Designing a nanobody against a carboxymuconolactone decarboxylase-like protein

The target is a carboxymuconolactone decarboxylase-like domain-containing protein from Mycobacteriales.

Target sequence: MTNENGQRAAAGLATMRGMLGPEVVERLTKRNEIAPNWHRWTTEVLFGDAWQGADLDLRTRSMITVAALIPLSFPRELGLHMRGALHNGVTIEELAAIIQHVGFYAGWPAAGQSLNILTEIASETVDDHVS

Starting nanobody, numbered sequentially along the chain: QVQLVESGGGLVQAGGSLRLSCAASGSISNIVAMGWYRQAPGKQREVVATSLGGTILLYADSVKGRFTISRDNDKNTVDLQMNNLKPEDTADYYCRAYLYLTGEGASHYWGQGTQVTVSS

Structure prediction before any mutation:
């Protein structure tokens, strides 16, 4: 019998797959014996409930999440959420604008590092030569 | 299941113009980049112009000032207006897109190509 937690788990997994890709989803949803609720809360609460709210759409939530990560010194997580934002319809131009805006309030060095990450992501979209 | 379809290639005299068009179809969540590559006989395929996002336009040095890329996000199309064509522009031209399918990660997709021949 499907219950509310099962519905949240399914919604959470779908959002995670689109935003983060299958390898990251597998890692984040693996059972953690030291912290047995970690994977369940990540799937059912963070992505399955908080990210499902109708008050902010997925695109807006991605922009907010990217903005919050810029000053926090988690570059891998920032890169993942920049890619998730692109999945959710945010553009490269908008990500660059967010980085520069946040830099005026949270520090130019953090913004510069974030811009390097975005530049690396953008470089994946274009190659000078292709075999 | 993404499909990129090019049109507009052909034979033109040096100094002339051509307009290429490419349309993307499929279950697309977002197109991050769309652009044009070309491959002349015996050479590597090289970037010509790319529309990154909606407004960032990148051009190879060899075509800057002569070619103009434009993108219509509502129709998922990218066009390449090629003016003042030269014999060295002769190549197969390929549409390329970097895009997300709904519920999946991003990948590069290629069109099948269209031939442009510029005669002296």
């Amino acid at each position: 019998m499907t219950n509310e937690n099962g519905q949240r788990a399914a919604a959470g997994l779908a959002t995670m797959r689109g935003m983060l890709g299958p390898e990251v989803v597998e890692r984040l949803t693996k059972r953690n014996e030291i912290a047995p609720n970690w994977h369940r809360w990540t799937t059912e609460v963070l992505f399955g409930d908080a990210w499902q709210g109708a008050d902010l759409d997925l695109r807006t939530r991605s922009m907010i999440t990217v903005a919050a990560l810029i000053p926090l010194s988690f570059p891998r997580e920032l890169g993942l959420h920049m890619r998730g934002a692109l999945h959710n319809g945010v553009t490269i131009e908008e990500l660059a604008a967010i980085i520069q805006h946040v830099g005026f309030y949270a520090g130019w060095p953090a913004a510069g590092q974030s811009l390097n990450i975005l530049t690396e992501i953008a470089s994946e979209t274009v190659d000078d030569h292709v075999s | 299941q993404v499909q990129l379809v090019e049109s507009g290639g052909g034979l033109v005299q040096a100094g002339g113009s051509l307009r290429l068009s490419c349309a993307a179809s499929g279950s697309i969540s977002n197109i991050v980049a769309m652009g044009w590559y070309r491959q002349a006989p015996g050479k590597q395929r090289e970037v010509v112009a790319t529309s990154l996002g909606g407004t960032i336009l990148l051009y190879a040095d060899s075509v800057k000032g002569r070619f103009t890329i434009s993108r219509d996000n509502d129709k998922n199309t990218v066009d390449l207006q090629m003016n003042n064509l030269k014999p060295e522009d002769t190549a197969d031209y390929y549409c390329r897109a970097y895009l997300y399918l709904t519920g999946e990660g991003a990948s590069h997709y290629w069109g099948q190509g269209t031939q442009v021949t510029v005669s002296s």

All structures and binding effects described here are computed predictions, not laboratory measurements.

Round 1. What does Gly54→Lys + Tyr100→Phe do to the starting nanobody?

Result: Predicted binding is weaker. In CDR3, Phe100 still rests against target Leu86 and His87 but lacks the hydroxyl that bonded to the target's Arg83 backbone. In CDR2, Lys54 adds contact with target Thr91. Binder Asn30 and Gly103 also lose hydrogen bonds, and neither mutation can be blamed alone.

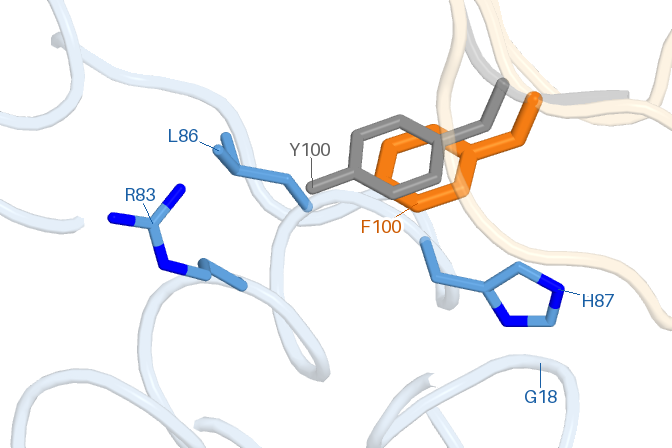
Tyr100→Phe, with the old side chain gray, the new one orange, and target residues including Arg83, Leu86 and His87 blue. Throughout, dashed lines are the polar contacts of just the one model drawn; the text follows the consensus of the predictions, so the two can differ.

Round 2. How does Asn30→Thr + Thr55→Lys + Tyr98→His + Tyr100→Trp fare?

Result: The combination is computed to be strongly unfavorable, so the starting design stays. All four original residues touch the target, with Asn30 bonding to its Leu86 and Val90 backbones and Thr55 to its Glu93. The variant cannot be placed reliably, leaving its contacts unknown.

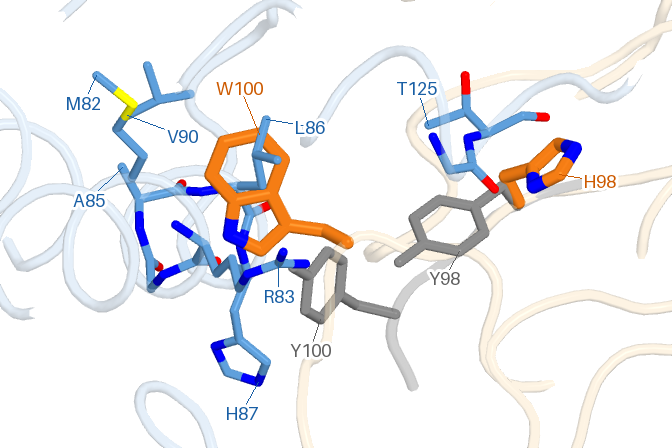
Tyr100→Trp and Tyr98→His, overlaid on the earlier pose near target Leu86, His87 and Thr125.

Round 3. What happens with Leu58→Arg?

Result: Predicted binding is improved, and Arg58 is carried forward. Neither side chain at this CDR2 position touches the target consistently. Binder Tyr98 gains contact with target Glu124, but the contacts offer no direct explanation.

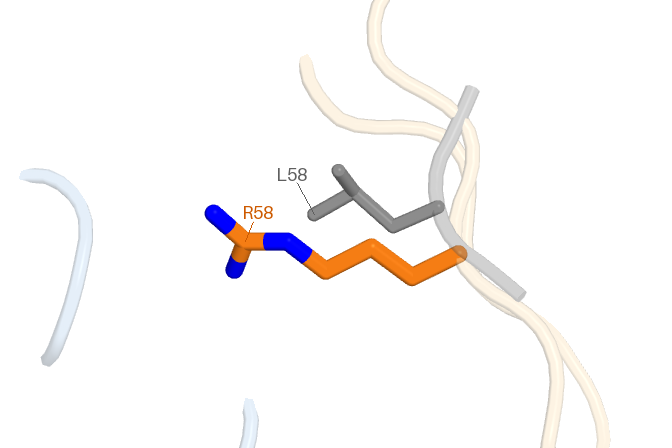
Leu58→Arg, with no target residue near enough to draw.

Round 4. What is the effect of Thr50→Trp + Gly54→Phe?

Result: This CDR2 pair is expected to enhance affinity and joins the best design so far. Thr50 touched only target Val126, whereas Trp50 also lies against target Thr125 and hydrogen-bonds to it. Phe54 keeps the backbone bond to target Glu93, and binder Arg58 now forms a salt bridge with target Asp128. The indole's broad face and NH donor plausibly help, though Trp50 is not tested alone.

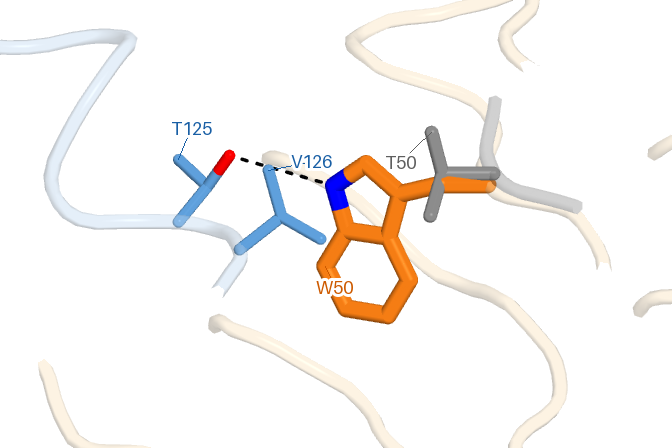
Thr50→Trp beside target Thr125 and Val126.

Round 5. How does Thr102→Asn compare?

Result: Predicted binding is essentially unchanged, and Thr102 stays. Either small polar residue at this CDR3 position only grazes target His87, which probably explains the indifference.

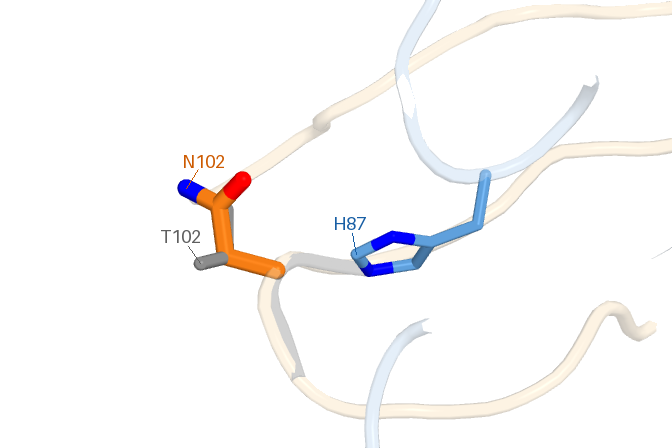
Thr102→Asn beside target His87.

Round 6. What follows from Gly53→Gln + Ser107→Arg?

Result: Predicted binding is reduced. Gly53 only brushed target Glu93, while Gln53 contacts it and target Thr91 and bonds to the target's Ile92 backbone. Position 107 makes no lasting contact either way. Binder Val32 and Leu52 lose contact with target Leu86 and Ala122, respectively, and these nonpolar losses may outweigh the gains.

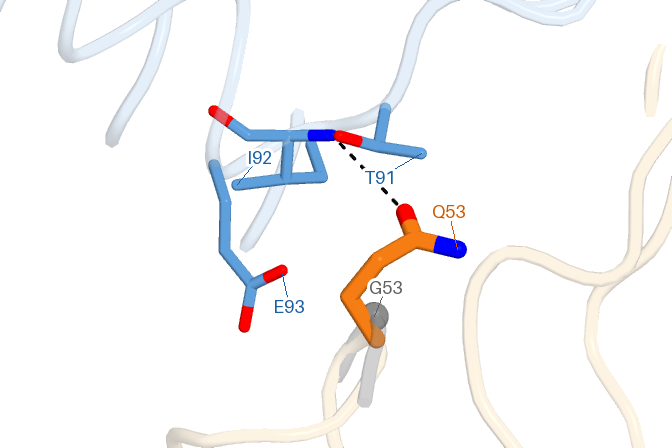
Gly53→Gln beside target Thr91, Ile92 and Glu93.

Round 7. What about Ala33→Gly + Gly53→Leu?

Result: Predicted binding is far weaker, with no dependable model of the complex. Gly33 removes the CDR1 methyl group that met target Thr125, while Leu53 adds nonpolar bulk near the target's charged Glu93. Either could be responsible.

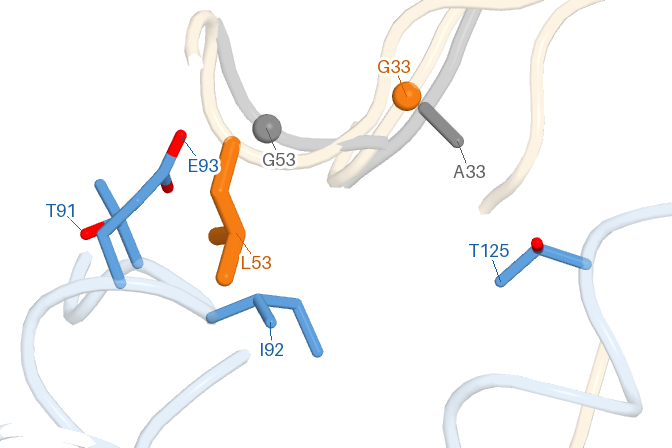
Gly53→Leu and Ala33→Gly, overlaid on the earlier pose near target Thr91, Ile92, Glu93 and Thr125.

Round 8. What does Leu52→Met do?

Result: It is expected to reduce affinity. Met52 keeps leucine's contacts with target Ile92, Ala122 and Thr125 and also reaches Leu86. However, binder Ser29 and Asn30 lose their bonds to the target's His87 and Val90 backbones. The longer side chain may gain its extra contact by unsettling CDR1.

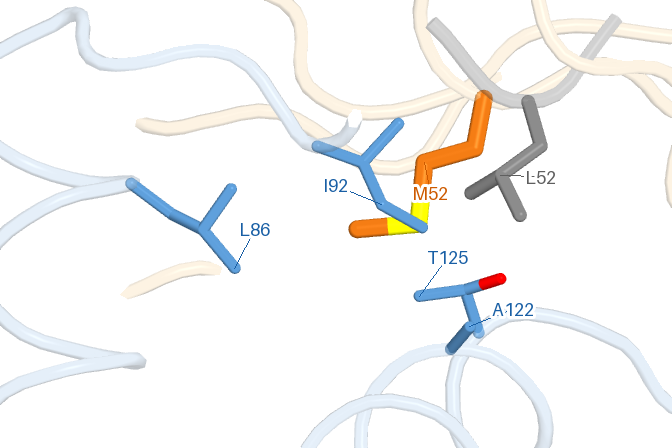
Leu52→Met among target Leu86, Ile92, Ala122 and Thr125.

Round 9. How does Ser29→Thr + Leu52→Lys + Arg58→Val + Thr102→Arg fare?

Result: Predicted binding is greatly reduced. Lys52 leaves leucine's largely nonpolar patch and touches target Val126 instead, while Val58 gives up the salt bridge to target Asp128. These seem likelier causes than Thr29, which keeps the bond to target His87, or Arg102, which remains peripheral.

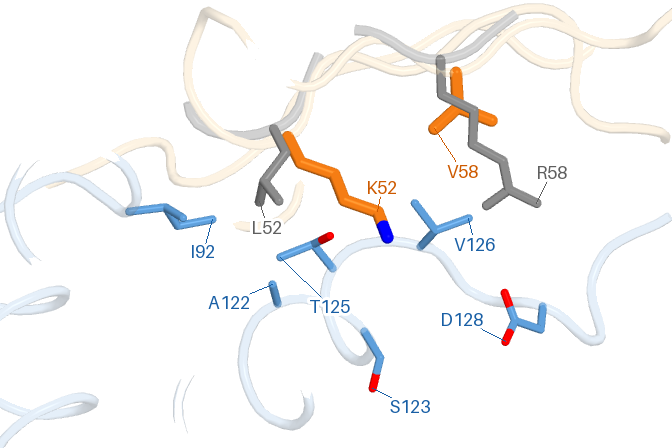
Leu52→Lys and Arg58→Val near target Ile92, Ala122, Thr125, Val126 and Asp128.

Round 10. What happens with Ser29→Asn + Arg96→Tyr?

Result: The pair is computed to be unfavorable. Asn29 preserves the bond to target His87. In CDR3, Tyr96 touches target Asp127 and bonds to its backbone, but cannot replace arginine's salt bridge. The binder's framework residues Arg45 and Val47 also lose backbone bonds to target Val130 and Asp128, suggesting a looser hold on the target's tail.

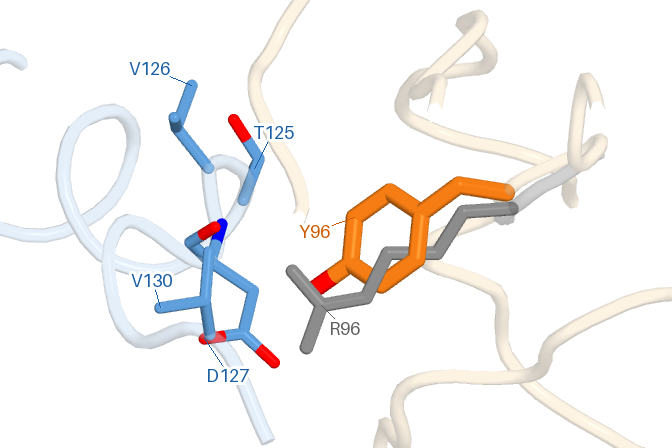
Arg96→Tyr near target Asp127 and Val130.

Round 11. What is the effect of Trp50→Phe + Gly103→Pro?

Result: A large loss of affinity is expected, and the variant's placement is uncertain. Phenylalanine lacks the donor that Trp50 offers target Thr125. Proline stiffens CDR3 and has no backbone NH, at a position whose backbone bonded to target His87. Both changes could contribute.

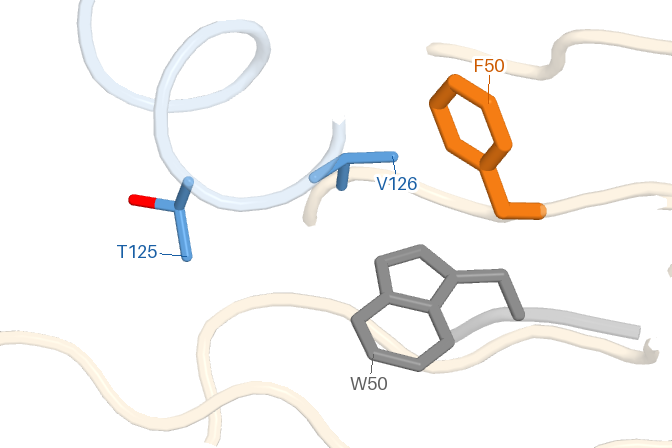
Trp50→Phe beside target Thr125 and Val126.

Round 12. How does Ser29→Ile + Gly53→Gln + Thr102→Asn + Ala106→Gly compare?

Result: Predicted binding is stronger, and all four mutations enter the best design so far. Ile29 trades a hydrogen bond for packing against target His87, and Gln53 meets target Thr91. Asn102 still only skims the target, and position 106 stays clear of it. Binder Leu52 and Phe54 gain packing with target Glu93, although Leu52 leaves target Ala122 and Thr125. No single mutation earns the credit: Gln53 also appears in the unfavorable round 6, and Asn102 alone is neutral.

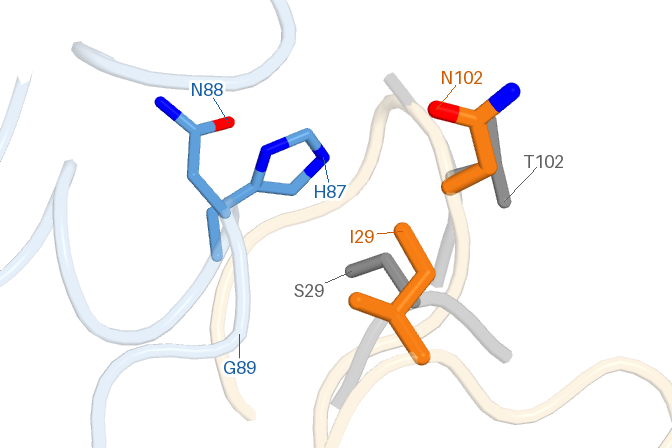
Ser29→Ile and Thr102→Asn near target His87, Asn88 and Gly89.

Round 13. What does Tyr98→Asn do?

Result: Predicted binding is much weaker. Asn98 still touches target Thr125, but the nanobody shifts. Its Ile29 leaves target His87, and its Asn30 loses target Gly89 and Val90. The large aromatic ring in CDR3 probably helps set the orientation that lets CDR1 engage.

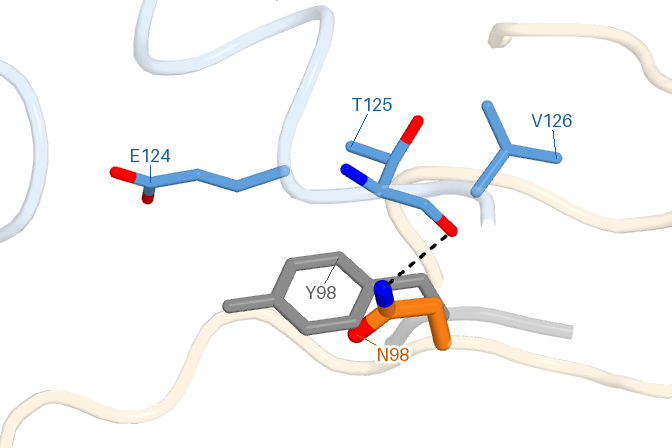
Tyr98→Asn beside target Glu124, Thr125 and Val126.

Round 14. What about Asn30→Gln + Trp50→Tyr?

Result: This is computed to be highly unfavorable. Gln30 retains asparagine's contacts, but Tyr50 keeps only target Val126, losing both the packing and the hydrogen bond with target Thr125. Binder Val32 also parts from target Leu86. Position 50 is the likelier cause, though the longer Gln30 may contribute.

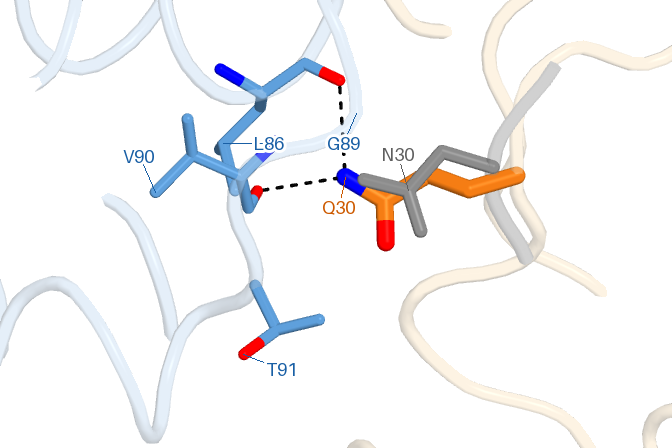
Asn30→Gln near target Leu86, Gly89 and Val90.

Round 15. What follows from Ile29→Thr + Val32→Arg + Arg96→Val + Tyr98→Lys?

Result: Predicted binding is sharply reduced, and no trustworthy complex emerges. Judging from the earlier structure, Arg32 puts a bulky charge where valine met target Leu86 and Ile92, Val96 cannot pair with target Asp127, and Lys98 removes the ring beside target Thr125. Their effects cannot be separated.

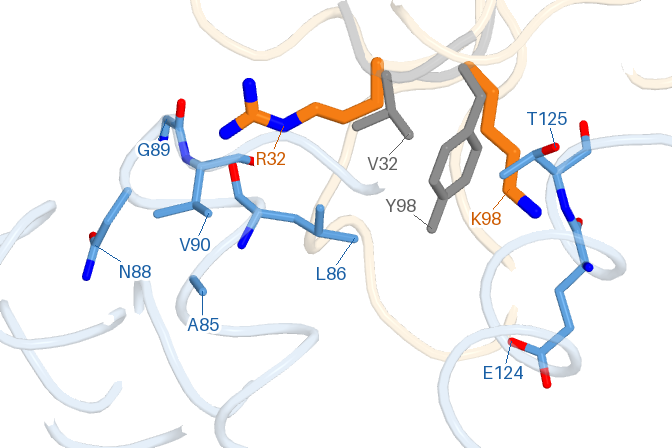
Val32→Arg and Tyr98→Lys, overlaid on the earlier pose near target Leu86, Val90, Glu124 and Thr125.

The best design overall comes from round 12, with predicted binding far stronger than at the start. It carries Ser29→Ile + Thr50→Trp + Gly53→Gln + Gly54→Phe + Leu58→Arg + Thr102→Asn + Ala106→Gly.

Final sequence: QVQLVESGGGLVQAGGSLRLSCAASGSIINIVAMGWYRQAPGKQREVVAWSLQFTILRYADSVKGRFTISRDNDKNTVDLQMNNLKPEDTADYYCRAYLYLNGEGGSHYWGQGTQVTVSS

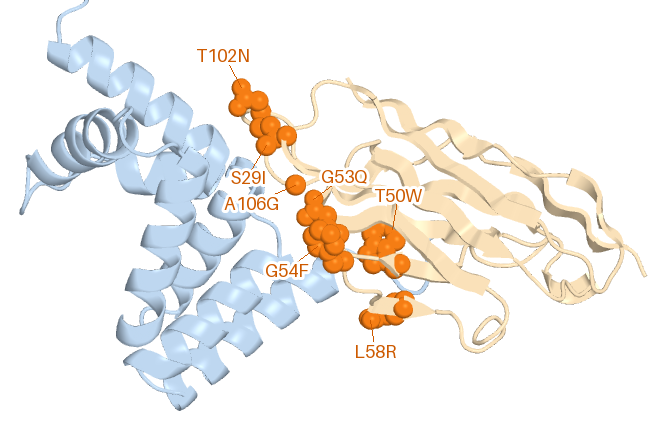
The final complex, with the target pale blue, the binder pale orange, and side chains that differ from the start as orange spheres.

What does this target want from a binder?

Along the target's Thr125 to Val130 stretch, the predictions favor large aromatics and positive charges. Binder Trp50 and Tyr98 lie against target Thr125, while binder Arg96 and Arg58 pair with target Asp127 and Asp128. The nanobody's framework holds the same tail through Tyr37, Trp110 and the backbones of Arg45 and Val47.

Along the target's Leu86 to Glu93 stretch, they favor nonpolar binder side chains at Ile29, Val32 and Leu52 and a ring at Tyr100, with hydrogen bonds from Asn30, Thr55 and the backbones of Phe54 and Gly103.

Single mutations argue against replacing Tyr98 with a small polar residue or Leu52 with methionine. Combined mutations argue, less directly, against charges at 32 or 52, smaller rings at 50, proline at 103, and removing Arg58 or Arg96. Added contacts are not enough to improve predicted binding when existing ones suffer elsewhere.